# Design review: a helical minibinder for a Collinsella PIN domain protein

The starting design is an 83-residue minibinder that rests its second and third helices against a PIN domain-containing protein from Collinsella. All structures and binding effects here are model predictions, and experiments might show otherwise.

Target sequence: MRAFLDTNFLLDCVLPGRPEHAAAQTIKGLVDVGLIEGVVSACSLKDAYYILTKQTGEARAREVVRDCLKSYSVEPLDQEACFTSAYSDEPDFEDGCIRAMAERAGVDFIITRDRAAFVRSTIKTFSPAEFIRAFPIPEE

Starting binder: NTNPYNAMDAYLDENMNSPEQQALKRRTKRIIRLVLKTMEEIEDEKENGAGDDDSDLRLRFLTLLLAYLQRQFRRLVKEVLAQ

Structure prediction before any mutation:
């Protein structure tokens, strides 16, 4: 199964104070054992790096990006994604690009807390917590 | 019916009773229980699920999880039989 992972998911995994940190780390564990193939946009790597540099310093932000490159496939922002967004009815150009990238990646679902950004997609969305509830992982 | 999970569970009780074997015994029993629970969840979804896209996605996930757990079971069986 393939999951598209947004910027907030990347931050949730590495910032313990975030409410969805535990659920995001559980999903990261599923990626690590090969149960889910994680896909991220190159835009999300850039945005996570920028945010983490301000919060944790550049050296830590760079390590997080390196770890993401080991864990996830990266979907590029290219002319095709930009063209798709620019000629769509999506009111937010960046959201249109991200939606086009997620659809092109052929993902089965999207992990996001911003469902509104994906309302024009038929791809199912879950927050990290919603995913763990919908897909109970046996423990014990 | 003597499926391999019930057979291994009985084998563990009969053959792995020394203190040194208890960690491997517990891990193996845990995997057996997870396999059987996942099989039960798959059957429950087939019988009681809505049959919509969400149910199909959940069945696909449970099927992948079952295959993963069955690989872990086979690895642990090799360790058990090497005792």
């Amino acid at each position: 199964m393939r999951a598209f992972l947004d910027t907030n998911f990347l931050l949730d995994c590495v910032l313990p104070g975030r409410p969805e940190h535990a659920a995001a780390q559980t999903i990261k564990g599923l990626v690590d054992v090969g149960l889910i193939e994680g896909v991220v946009s190159a835009c999300s790597l850039k945005d996570a790096y920028y945010i983490l540099t301000k919060q944790t310093g550049e050296a830590r932000a760079r390590e997080v990006v390196r770890d993401c490159l080991k864990s996830y496939s990266v979907e590029p922002l290219d002319q095709e994604a930009c063209f798709t967004s620019a000629y769509s009815d999506e009111p937010d150009f960046e959201d249109g690009c991200i939606r086009a990238m997620a659809e092109r990646a052929g993902v089965d679902f999207i992990i996001t807390r911003d469902r509104a950004a994906f309302v024009r997609s038929t791809i199912k969305t879950f927050s990290p917590a919603e995913f763990i509830r919908a897909f109970p992982i046996p423990e014990e | 019916n003597t499926n391999p999970y019930n057979a291994m569970d009985a084998y563990l009780d009969e053959n792995m009773n020394s203190p040194e074997q208890q960690a491997l015994k517990r891990r193996t029993k845990r995997i057996i229980r997870l396999v059987l629970k996942t099989m039960e969840e798959i059957e429950d979804e087939k019988e009681n699920g809505a049959g919509d896209d969400d149910s199909d996605l959940r069945l696909r996930f449970l099927t992948l999880l079952l295959a993963y757990l069955q690989r872990q079971f086979r690895r642990l069986v090799k360790e058990v039989l090497a005792q």

Helix 3 supplies most of the interface. Its Leu57, Phe61, Leu64 and Tyr68 cover a hydrophobic patch that includes target Met1, Leu30, Val33, Leu35 and Phe135, while its Asp54 and Arg60 form salt bridges with target Lys124 and Asp108. Helix 2 meets the target's C-terminal tail at Pro138 and Glu140.

Each variant is built on and compared with the reference, the best design up to that point.

## Leu57Tyr

Binder Leu57, in helix 3, nestles among target Met1, Phe109, Phe126 and Phe135. With tyrosine there, the variant ranks far worse, and leucine stays. The binder can no longer be placed reliably, possibly because the larger, hydroxyl-bearing ring fits this site poorly.

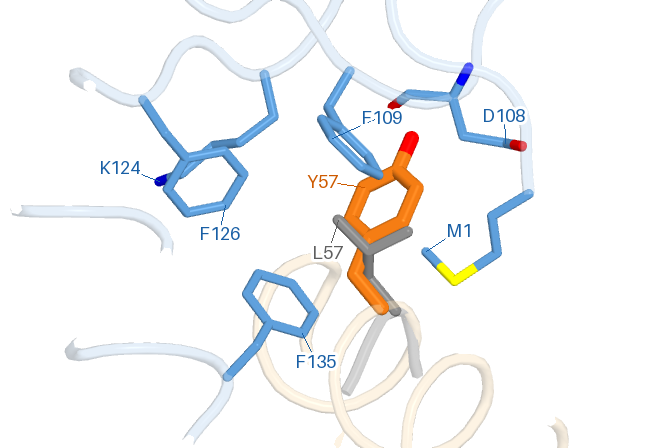
Leu57Tyr overlaid on the reference pose near target Met1, Phe109, Phe126 and Phe135, with the old side chain gray, the new one orange and target residues blue. In every panel, a dashed line is a polar contact in that particular model; the description keeps to bonds found in a majority of the models.

## Arg33Asp

Arg33, in binder helix 2, only grazes target Glu140. Reversing its charge leaves the ranking about level, and the mutation is not kept. Aspartate makes no lasting contact, while binder Arg30 loses target Glu140 and binder Arg58 gains target Phe135. The positive charge at 33 seems to contribute little.

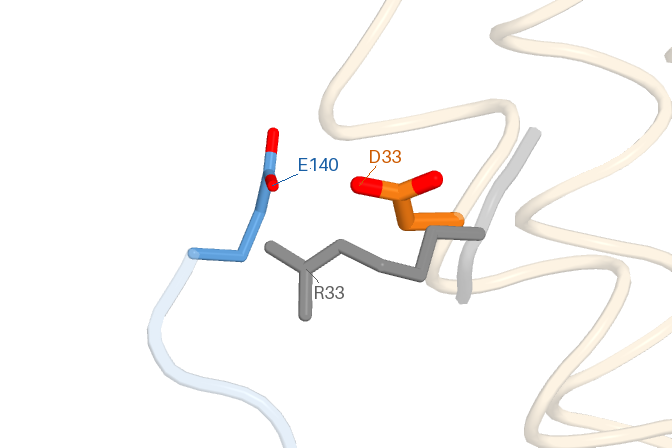
Arg33Asp beside target Glu140.

## Lys78Arg

Binder Lys78 lies late in helix 3, without a stable target contact. Predicted affinity hardly moves with arginine, so the reference stands. Binder Arg58 picks up target Phe135, but the new arginine remains out of reach, which probably explains the indifference.

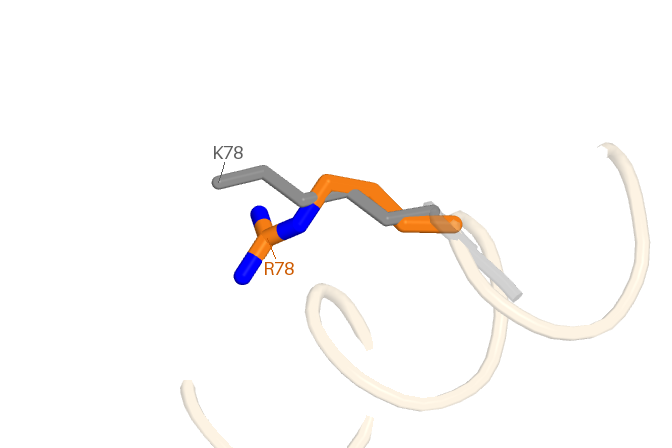
Lys78Arg, with no target residue near enough to draw.

## Arg33Lys

This mutation retains the charge of binder Arg33, at the fringe of target Glu140. The variant ranks about the same and is set aside. Lysine finds no regular partner, again suggesting a peripheral position.

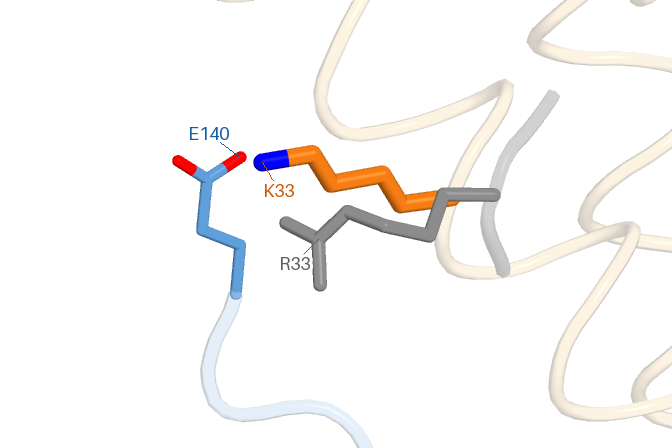
Arg33Lys beside target Glu140.

## Asp54Glu

Asp54, early in binder helix 3, pairs with target Lys124. Predicted affinity rises with glutamate, and this variant becomes the reference. Glu54 keeps the salt bridge and also lies against target Phe126. Binder Arg58 gains target Pro136, while binder Leu57 loses target Phe109. The extra methylene plausibly lets one side chain reach both the charge and the ring.

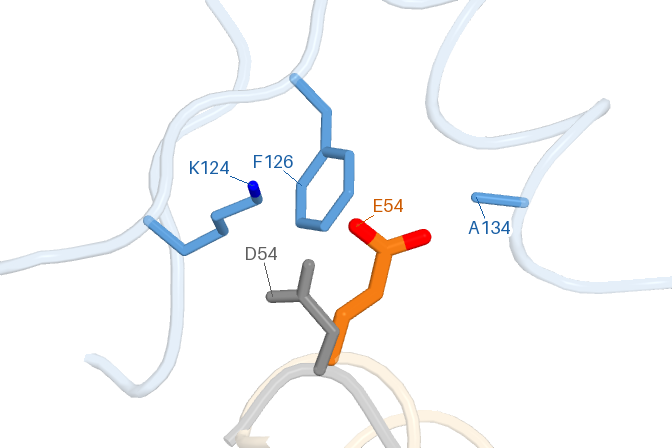
Asp54Glu with target Lys124, Phe126 and Ala134.

## Arg60Asp

Binder Arg60, in helix 3, leans on target Met1 and forms a salt bridge with Asp108. The aspartate variant is far inferior by the score and is dropped. No dependable binding arrangement emerges. The likely cause is that a short acid removes the bridge, repels target Asp108 and offers Met1 less surface.

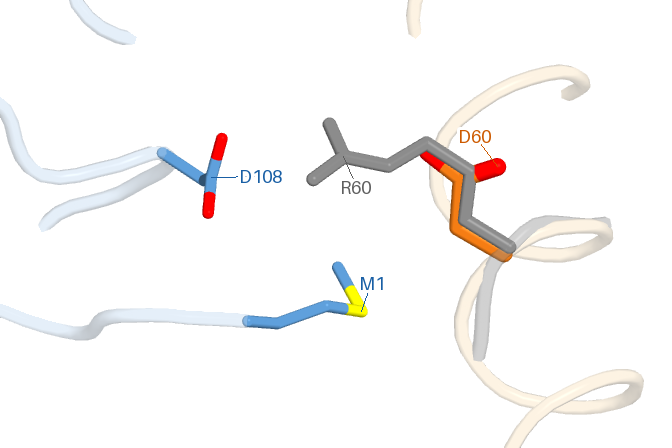
Arg60Asp overlaid on the reference pose, with target Met1 and Asp108.

## Leu34Ile

Leu34, in binder helix 2, touches target Pro138. Isoleucine makes no appreciable difference to the ranking and is not adopted. It meets the same proline, so the branching of the side chain appears unimportant here.

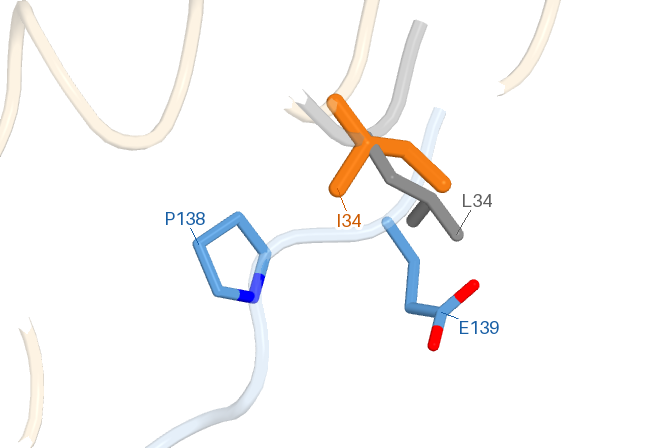
Leu34Ile with target Pro138 and Glu139.

## Tyr11Trp

Tyr11 belongs to binder helix 1, away from the interface. The tryptophan variant roughly ties with the reference, which stays. The bigger ring does not reach the target either, and binder Arg58 loses target Pro136 at no evident cost.

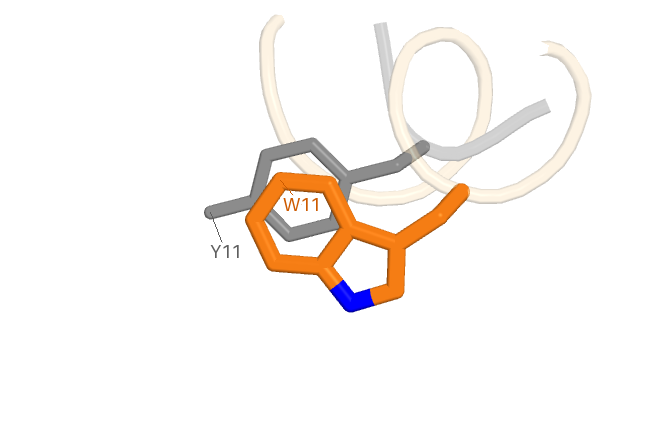
Tyr11Trp, with no target residue within drawing range.

## Tyr68Met

Binder Tyr68, in helix 3, covers target Val33 and Leu35. Predicted affinity is essentially unchanged with methionine, and tyrosine is retained. Methionine covers the same pair, amid scattered gains and losses elsewhere. This patch appears to accept hydrophobic surface with or without a ring.

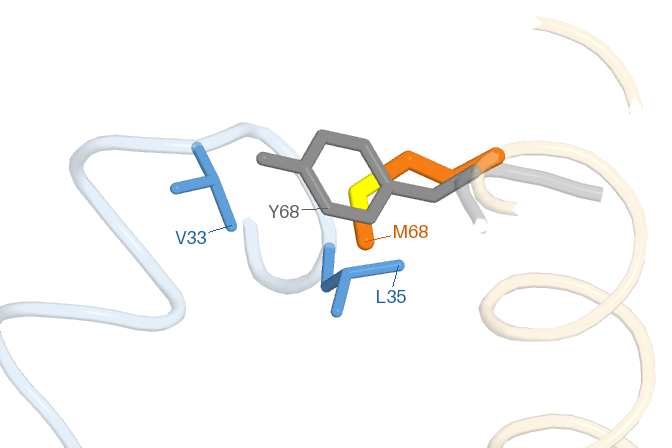
Tyr68Met with target Val33 and Leu35.

## Glu41Phe

Glu41, in binder helix 2, sits against target Pro136. Phenylalanine proves superior by the score and is carried forward. Its ring spans target Pro136 and Pro138, and binder Leu34, Leu57 and Arg58 add contacts with target Glu139, Lys124 and Ala134, respectively. Aromatic faces pair well with proline rings, which probably suits this tail better than a carboxylate does.

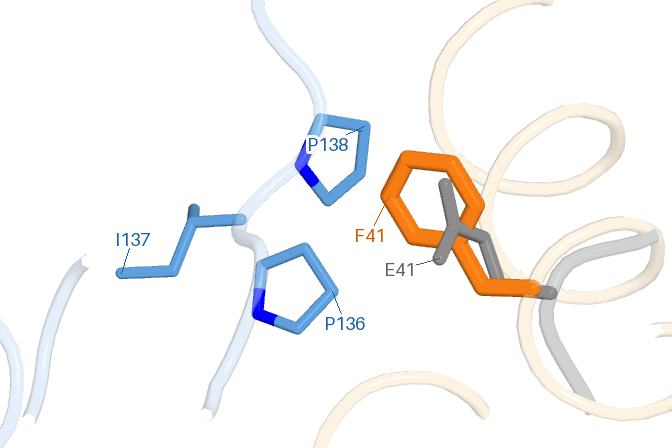
Glu41Phe with target Pro136, Ile137 and Pro138.

## Leu34Gln

Binder Leu34 now contacts both Pro138 and Glu139 of the target. The glutamine variant ranks better and takes over as the reference. Gln34 keeps only Pro138, and binder Leu65 loses that proline, so these contacts do not explain the gain. Later models show Gln34 hydrogen bonding to the target's Pro138 backbone, a possible contribution that is not established for this variant.

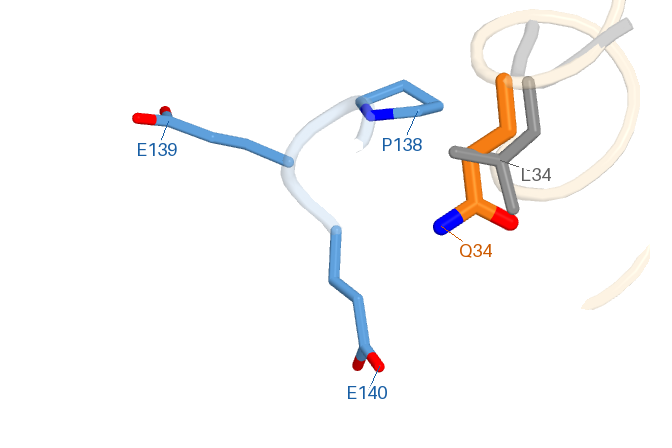
Leu34Gln with target Pro138, Glu139 and Glu140.

## Leu57Tyr on the updated reference

In the current reference, binder Leu57 lies against target Met1 and Phe135. Predicted affinity falls sharply with tyrosine, and leucine again stays. This time the binder can be placed: Tyr57 keeps both partners and hydrogen bonds to target Asp108. However, binder Arg60 loses its salt bridge to that aspartate, and binder Leu64 and Arg58 lose target Met1 and Pro136. Both tyrosine variants are consistent with a ring that crowds the site, and a new hydrogen bond need not repay what it displaces.

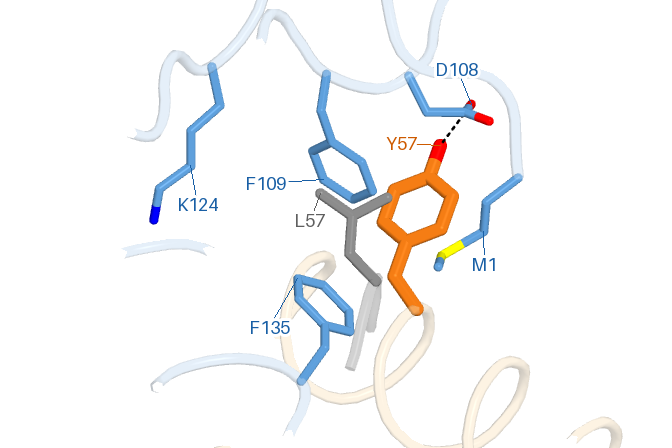
Leu57Tyr with target Met1, Asp108, Phe109, Lys124 and Phe135.

## Leu62Phe/Leu69Phe

Leu62 and Leu69, in binder helix 3, just brush target Pro136 and Pro138, respectively. With both changed to phenylalanine, predicted affinity rises, and the pair joins the reference. Phe62 settles against target Phe135 and Pro136, and Phe69 against Pro138. Binder Arg58 gives up target Pro136 and its hydrogen bond to the Ala134 backbone. The larger rings probably fill gaps along the tail, though neither mutation can be credited alone.

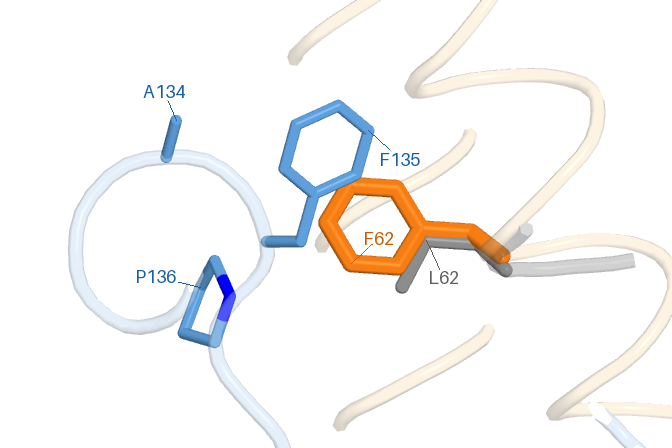
Leu62Phe with target Ala134, Phe135 and Pro136.

## Phe61Glu/Phe62Trp

In binder helix 3, Phe61 contacts target Met1, Leu30, Phe135 and Ile137, while Phe62 meets target Phe135 and Pro136. The double mutation ranks far worse, so both phenylalanines remain. The modelling yields no trustworthy complex. Burying a charge at 61 is a plausible cause, but tryptophan's bulk at 62 may also matter, and the effects cannot be separated.

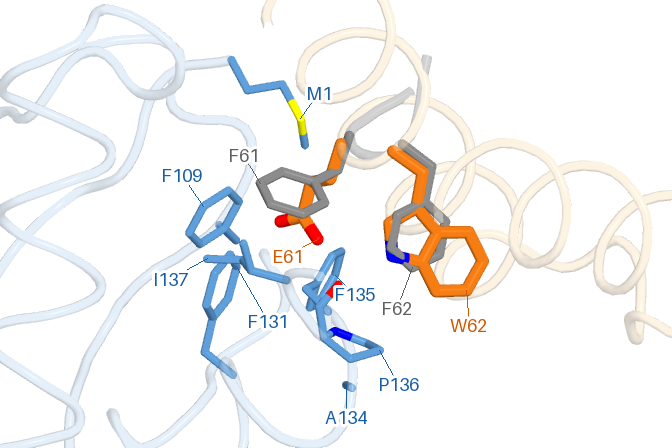
Phe61Glu/Phe62Trp overlaid on the reference pose, near target Met1, Phe131, Phe135, Pro136 and Ile137.

## Phe41Gly

Binder Phe41 reaches from helix 2 across target Pro136 and Pro138. By the score, glycine is far inferior, and the reference holds. Gly41 has no persistent contact, and binder Gln34 loses its hydrogen bond to target Pro138, from which binder Lys37 and Phe69 also part. New contacts from binder Arg27 to target Glu140, including a salt bridge, and from binder Ile31 to Pro138 do not compensate. The ring likely holds the tail in position, and glycine may also weaken the helix.

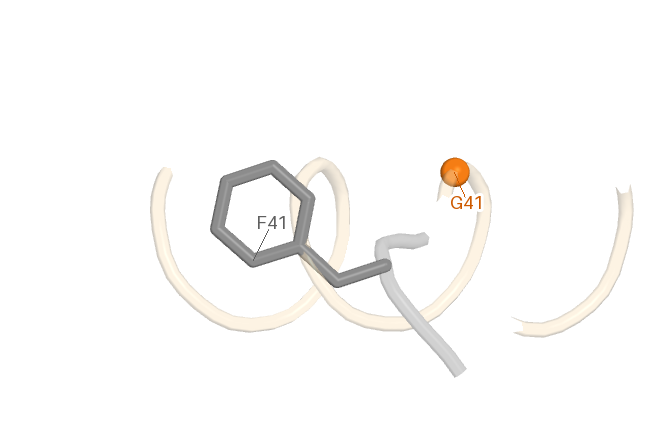
Phe41Gly with the earlier binder overlaid on the new pose and no target residue close enough to draw.

## Arg58Tyr

Arg58, in binder helix 3, runs along target Ala134 and Phe135. Tyrosine brings a large fall in predicted affinity and is discarded. It touches the same residues, but the tail contacts rearrange: binder Phe41 loses target Pro136, and target Pro138 loses binder Lys37 and the hydrogen bond from Gln34. Binder Arg27 and Ile31 gain the same contacts as with Phe41Gly. A rigid ring may shift the tail where flexible arginine accommodates it.

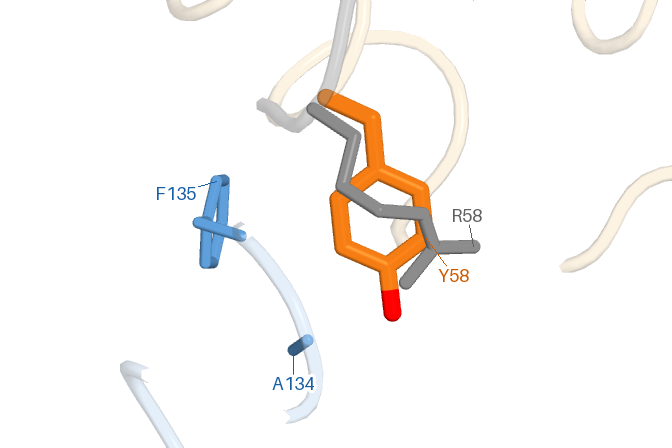
Arg58Tyr with target Ala134 and Phe135.

## Leu34Gln/Glu41Phe/Asp54Glu/Leu62Phe/Leu69Phe

The best design overall carries these five mutations. It ranks far better than the start, and its interface is predicted with confidence.

Final binder: NTNPYNAMDAYLDENMNSPEQQALKRRTKRIIRQVLKTMEFIEDEKENGAGDDESDLRLRFFTLLLAYFQRQFRRLVKEVLAQ

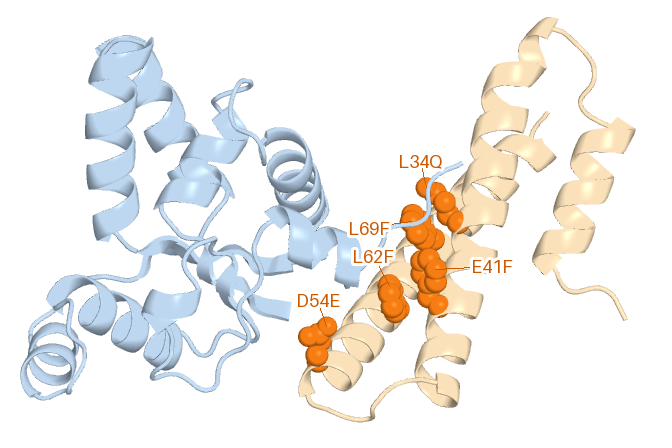
The final complex, with the target pale blue, the binder pale orange and side chains that differ from the start as orange spheres.

## What this target wants

The predictions favor a hydrophobic face on binder helix 3, with Leu57, Phe61 and Leu64 around target Met1, and tyrosine or methionine at 68 over target Val33 and Leu35. Beside it, they favor binder Arg60 paired with target Asp108, and glutamate at 54, which retains target Phe126 in the final model but not its salt bridge.

Along the target's proline-rich tail, they favor aromatic cover from binder Phe41 and the Phe62/Phe69 pair, supported by a flexible Arg58 and a polar Gln34 that can bond to the target backbone. Binder positions 11, 33 and 78 are indifferent to the substitutions tried.

The predictions argue against tyrosine at 57 or 58, aspartate at 60, glycine at 41 and the Phe61Glu/Phe62Trp combination. Added contacts appear to be a poor trade when they cost the bridge to target Asp108 or loosen the hold on target Pro136 and Pro138 together.